User: The target is a bacterial endoribonuclease L-PSP/chorismate mutase-like domain-containing protein: MAGHVPIYLGLVGRDLSVREGYDAARAACLSGLAAARVYLGSLDRIRAIAKLAVSLATPADFQEHPKVADGASELLLNLFGADLVPPRIVLGVSSIPLGMPVEVELVFEIEA

The starting nanobody, numbered sequentially along its chain, is: AVQLQASGGGFVQPGGSLRLSCAASGFTFSIFLMGWFRQAPGKEREFVSAIEPSGGTTYYADSVKGRFTISRDNSKNTVYLQMNSLRAEDTATYYCAAIGKDERKKKPDDYWGQGTQVTVSS

The predicted pose of the binder on its target:
Amino acid sequence: MAGHVPIYLGLVGRDLSVREGYDAARAACLSGLAAARVYLGSLDRIRAIAKLAVSLATPADFQEHPKVADGASELLLNLFGADLVPPRIVLGVSSIPLGMPVEVELVFEIEA
Amino acid sequence: AVQLQASGGGFVQPGGSLRLSCAASGFTFSIFLMGWFRQAPGKEREFVSAIEPSGGTTYYADSVKGRFTISRDNSKNTVYLQMNSLRAEDTATYYCAAIGKDERKKKPDDYWGQGTQVTVSS
């Protein structure tokens, strides 16, 4: 089984605090890196991280999406430095499968 | 040269405990995320656990959550995996790994150690 069931469930800003959302985004980002490592055999073939997409399950009036997405961006910054932190897209959505509060997608550029 | 030396594996009965260690050299240990992966014969390598450089944030695969505990000692350049309530399904070669930035590259890189065998059998 490749994925992890997050500890957190529900909407960020209603069921979960902004900090809990931040923590969920950070964990989701790590899961993405772990999956990439398993698929590729190592991360040394990665030339760059081209995109970070963070989707948050939120009420319509939620306004703190970037603070939640910082969980993912700050993990990448701490591990790889500013040169490898990608541009990001951050969106609020009504729901994510399995009741998850955050979903993270990473797009990698690979060297042959 | 980078070295990751995993040790502490062995034979244990179901319900038993083992503690794995991984001693690291050749890179700045304190700024790398450290982790454990495992691979049973004929199966894909799978994620087990990881710990951020500061030691404050830990991650676990669902199959080991509540039974395994990862820790690190940055003064000894060593990461540990305490494995309790072991099951037959935990039988595998366990590899430690380091993820961080190669000083000579602008991309993610990682290092793998040699594995240590864990066998859980009655």

How does it sit?

Model: Every structure and outcome here is computed, with nothing measured experimentally. Binder L33, Y59, I99 and P108 cover a hydrophobic surface including target L30, L43, L79 and F80. Binder E52, K107 and D110 form salt bridges with target R26, E111 and R37, respectively. Framework residues F37 and W112 also lean against target R37.

User: What do K107→R and P108→L do together in CDR3?

Model: The pair is computed to be unfavorable. Originally, lysine pairs with target E111 and proline rests on target F80 and L84. The variant has no reliable placement, and this step cannot separate the edits.

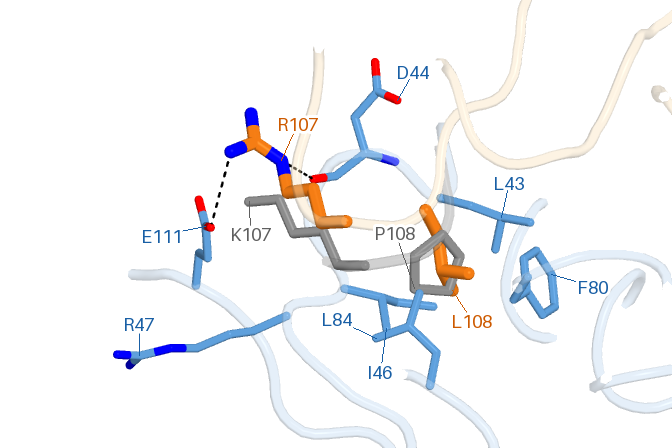
K107→R and P108→L near target F80, L84 and E111, with old side chains gray, new ones orange and target residues blue. Here and below, any dashes link polar atoms that lie close in one sampled model; only those that persist from model to model count as bonds in the text.

User: What about L33→V in CDR1 with P108→W?

Model: This variant is predicted to bind more weakly than the start. Valine may fall short of target L30 and L79, or tryptophan may crowd target F80, but the new contacts are uncertain.

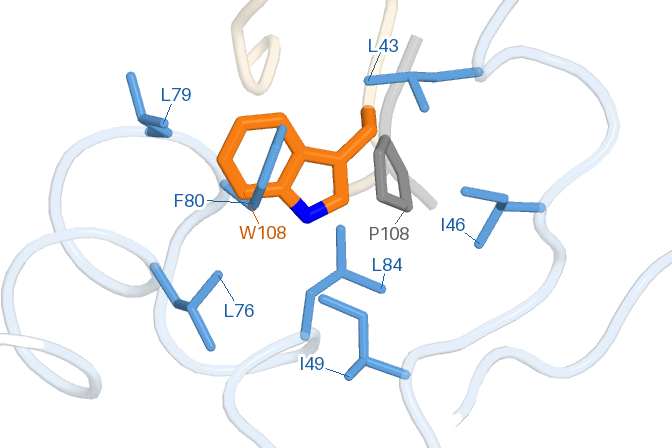
P108→W laid onto the earlier pose, near target F80 and L84.

User: And K107→R alone?

Model: It is computed to be favorable and becomes the running best. Arginine keeps the salt bridge to target E111 and adds packing against target I46, R47 and E111, plausibly through its broad guanidinium group, although binder L33 loses contact with target L30. This points to P108→L as the liability in the first step.

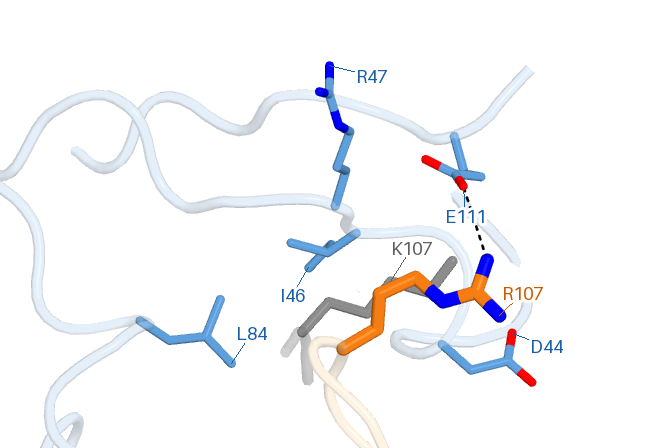
K107→R beside target I46, R47 and E111.

User: With R107 carried forward, what does I99→W do in CDR3?

Model: The design is predicted to bind much more weakly. Isoleucine fits against target L43 and F80. Tryptophan's position is unresolved, but its large ring may not fit there.

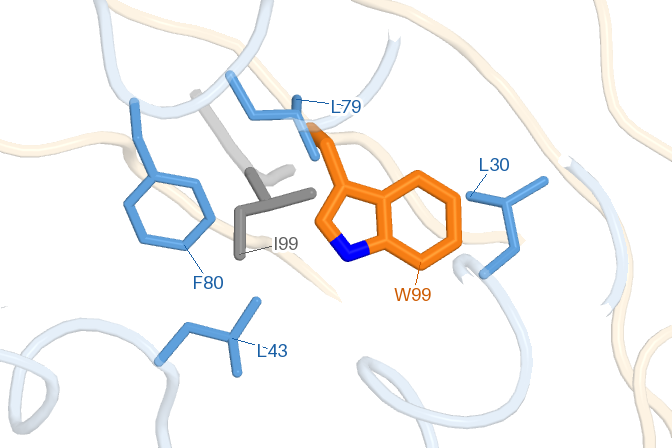
I99→W near target L43 and F80.

User: How do A50→Y and E52→Y fare in CDR2?

Model: Together they are computed to be strongly unfavorable. Alanine only grazes target L30, while glutamate pairs with target R26. No dependable arrangement emerges, and either the added bulk or the lost charge could be responsible.

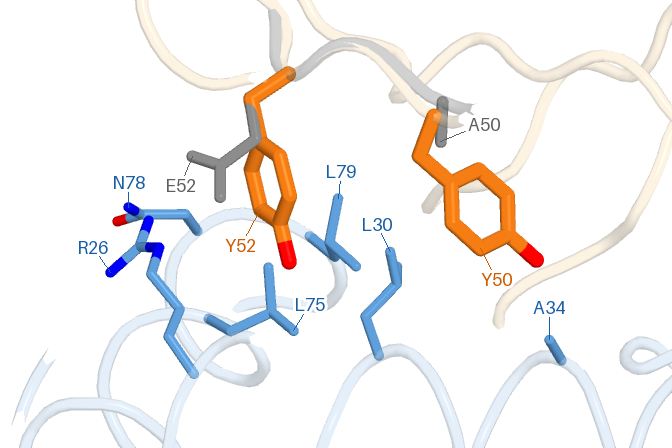
A50→Y and E52→Y laid onto the earlier pose, near target R26 and L30.

User: What about L33→P with D110→T in CDR3?

Model: Much weaker binding is predicted, with no clear binding geometry. Leucine touches target L79, and aspartate both pairs with target R37 and hydrogen-bonds to the backbone of target L43. Threonine lacks that charge, while proline could distort CDR1.

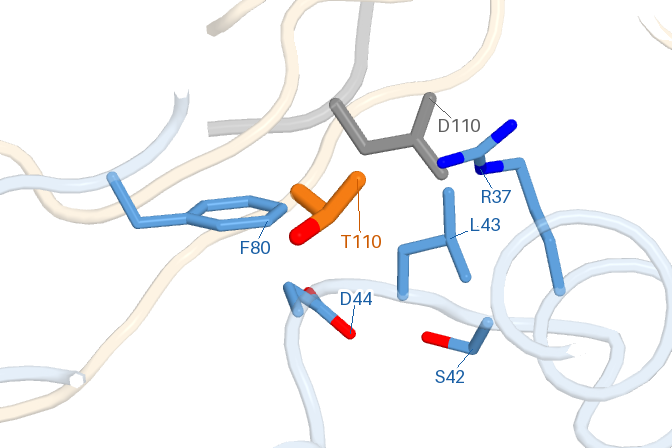
D110→T near target R37, S42 and L43.

User: And K101→V in CDR3?

Model: That edit is computed to be highly unfavorable. Lysine lies along target F80 and L84, its backbone hydrogen-bonded to that of target L79. Valine's contacts are unknown, but a short, branched side chain may lack the reach.

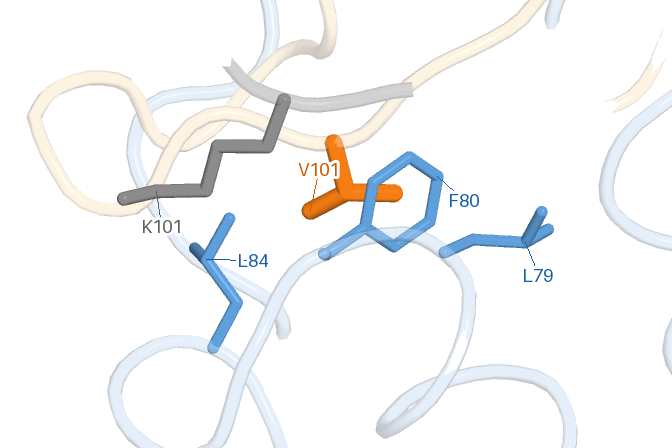
K101→V laid onto the earlier pose, near target L79, F80 and L84.

User: What happens with I99→V and P108→E?

Model: The variant is predicted to bind far more weakly and cannot be placed reliably. Valine trims a side chain touching target L43 and F80. Glutamate puts a charge where proline meets target I46, F80 and L84. Either could undermine this hydrophobic patch.

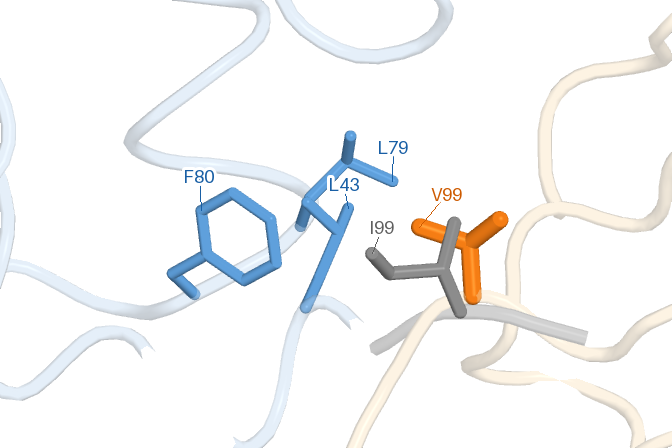
I99→V laid onto the earlier pose, near target L43 and F80.

User: How about L33→I with G100→S in CDR3?

Model: This step is computed to be very unfavorable. Leucine rests on target L79, and glycine skims target L79 and F80. Altered branching or a side chain in place of glycine might spoil the fit, though no trustworthy structure shows which.

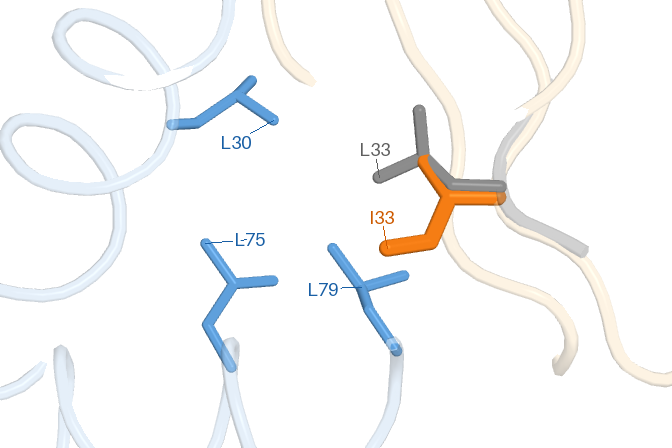
L33→I laid onto the earlier pose, near target L30 and L79.

User: What does Y59→N do in CDR2?

Model: The nanobody is predicted to bind much more weakly. In the running best, tyrosine hydrogen-bonds to target R26 and covers target A27 and L30. Asparagine, whose placement is uncertain, is probably too short to do both.

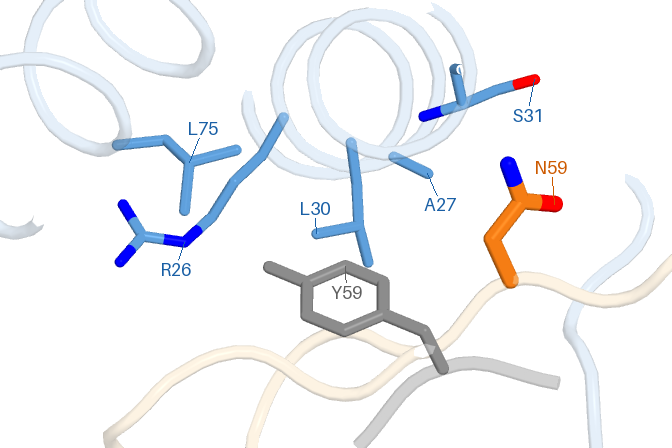
Y59→N near target R26, A27 and L30.

User: And Y59→L with Y111→W in CDR3?

Model: The combination is computed to be strongly unfavorable. Leucine is hydrophobic but cannot supply tyrosine's hydrogen bond to target R26. Binder Y111 only brushes target R37, yet with the new contacts unresolved, tryptophan may share the blame.

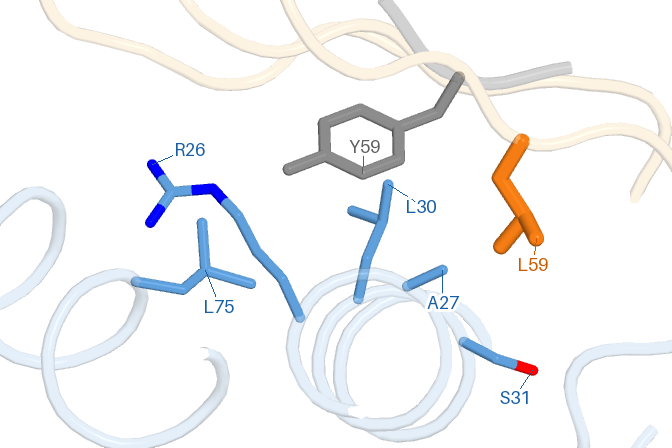
Y59→L near target R26, A27 and L30.

User: What about K106→V in CDR3?

Model: Predicted binding is far weaker. Lysine makes only glancing contact with target D83 and L84, and the variant has no settled placement, so the contacts do not explain this.

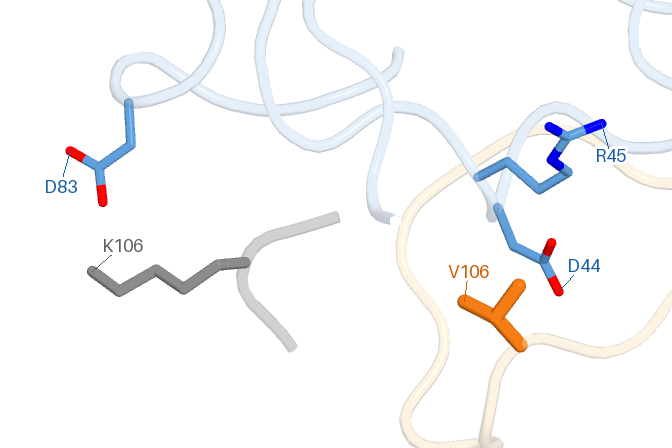
K106→V laid onto the earlier pose, near target D44, R45 and D83.

User: How do Y59→R and G100→Y fare?

Model: They are computed to be very unfavorable together, leaving the geometry unclear. Arginine could repel target R26, tyrosine's hydrogen-bond partner, while a ring replacing glycine could crowd target L79 and F80.

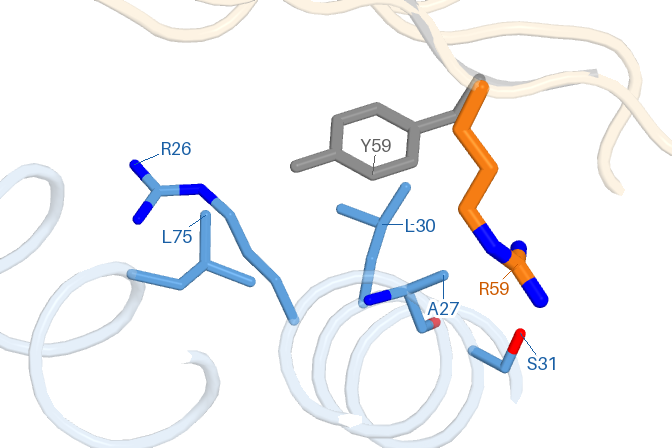
Y59→R laid onto the earlier pose, near target R26 and L30.

User: And E52→R?

Model: This variant is predicted to bind far more weakly. Its contacts are uncertain, but reversing the charge forfeits the salt bridge to target R26. Tyrosine also lacks the negative charge, suggesting that an acid matters here.

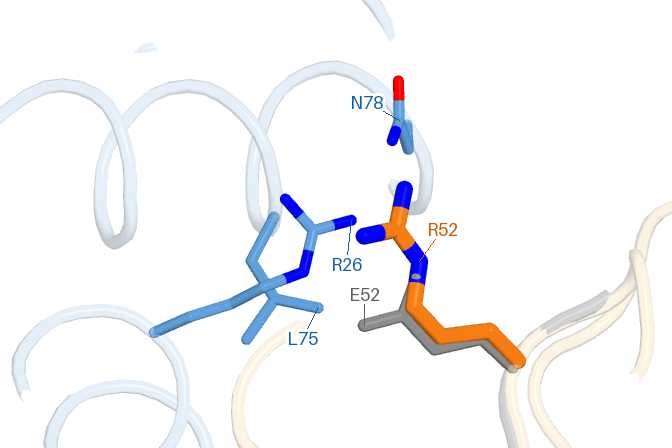
E52→R laid onto the earlier pose, near target R26, L75 and N78.

User: What does Y59→F do?

Model: It is computed to be strongly unfavorable, with no dependable placement. Phenylalanine keeps the ring that covers target A27 and L30 but drops the hydroxyl, the likely link to target R26. Taken with the other replacements, this suggests the site needs ring and hydroxyl together.

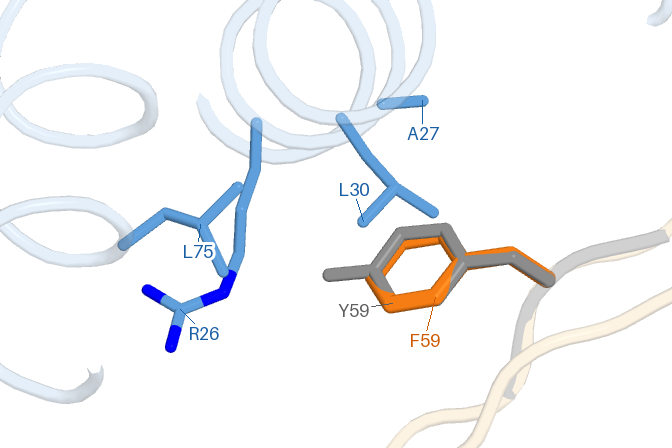
Y59→F laid onto the earlier pose, near target R26, A27 and L30.

User: What about K106→N with D109→T in CDR3?

Model: The design is predicted to bind much more tightly and becomes the running best. Asparagine hydrogen-bonds to target D83, which lysine hardly reaches. Threonine lightly touches target L43 and D44, where aspartate has no steady contact, and may ease the repulsion from D44 suggested by the starting structure. Neither edit can be credited alone.

Elsewhere, binder L33 regains target L30, binder E52 hydrogen-bonds to target N78, and binder P53 meets target L79. Framework F37 and F47 lose their packing against target R37 and A34, and binder K101 loses its backbone bond to target L79.

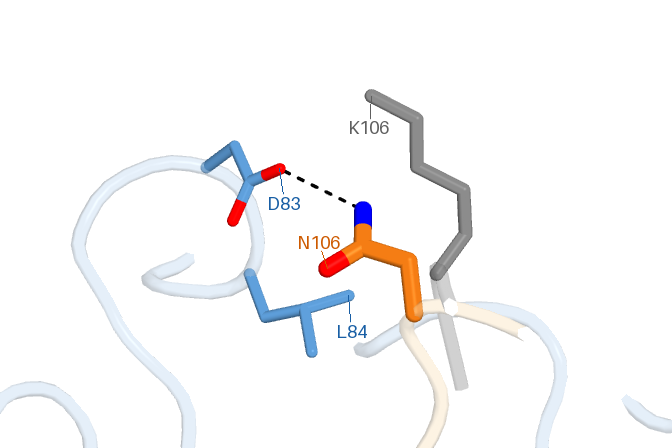
K106→N near target D83 and L84.

User: With those carried forward, what does K101→D do?

Model: The edit is computed to be highly unfavorable. Lysine now lies against target F80 and hydrogen-bonds to its backbone. Aspartate's contacts are unresolved. Like valine it may be too short, and its charge might repel target D83.

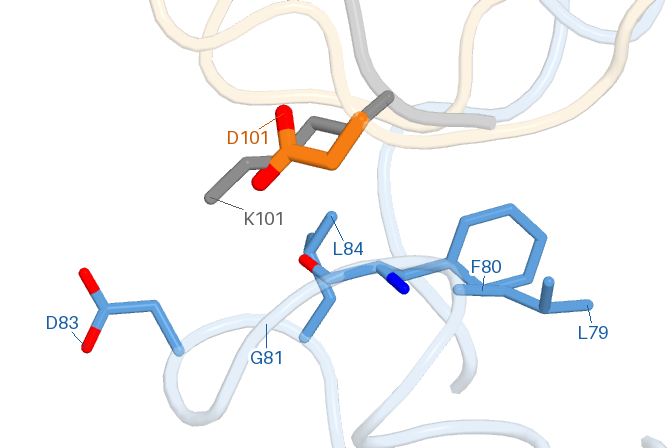
K101→D near target F80, G81 and D83.

User: Which design is best overall?

Model: The one carrying K106→N, K107→R and D109→T has a confidently modelled interface and is predicted to bind much more tightly than the start: AVQLQASGGGFVQPGGSLRLSCAASGFTFSIFLMGWFRQAPGKEREFVSAIEPSGGTTYYADSVKGRFTISRDNSKNTVYLQMNSLRAEDTATYYCAAIGKDERKNRPTDYWGQGTQVTVSS

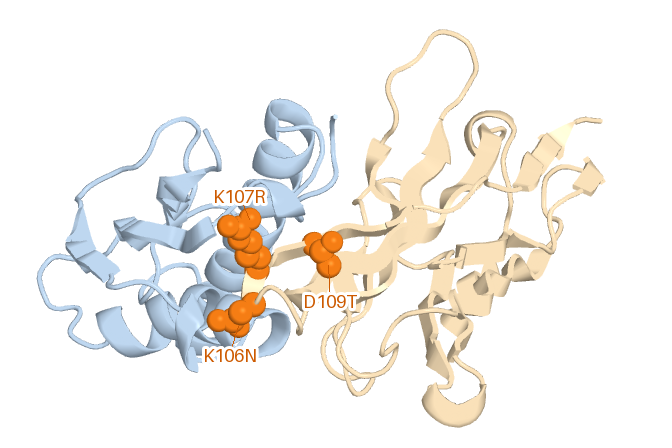
The final complex, with the target pale blue, the binder pale orange and side chains differing from the start as orange spheres.

User: What does this target want from a binder?

Model: The predictions favor a closely fitted hydrophobic center, with binder L33 on target L30 and L79, and binder I99 and P108 on target L43 and F80. Around it, they favor acids at binder 52 and 110 for target R26 and R37, and arginine at binder 107 for target E111. They also favor tyrosine at binder 59 for target R26 and L30, a long lysine at binder 101 along target F80, and the neutral polar pair of binder N106 and T109 near target D83 and D44.

They argue against reversing the charge at binder 52, removing the hydroxyl at 59, putting tryptophan at 99, shortening 101 or placing valine at 106. Replacements at binder 33, 50, 100, 108, 110 and 111 also look risky, though that evidence comes only from paired edits.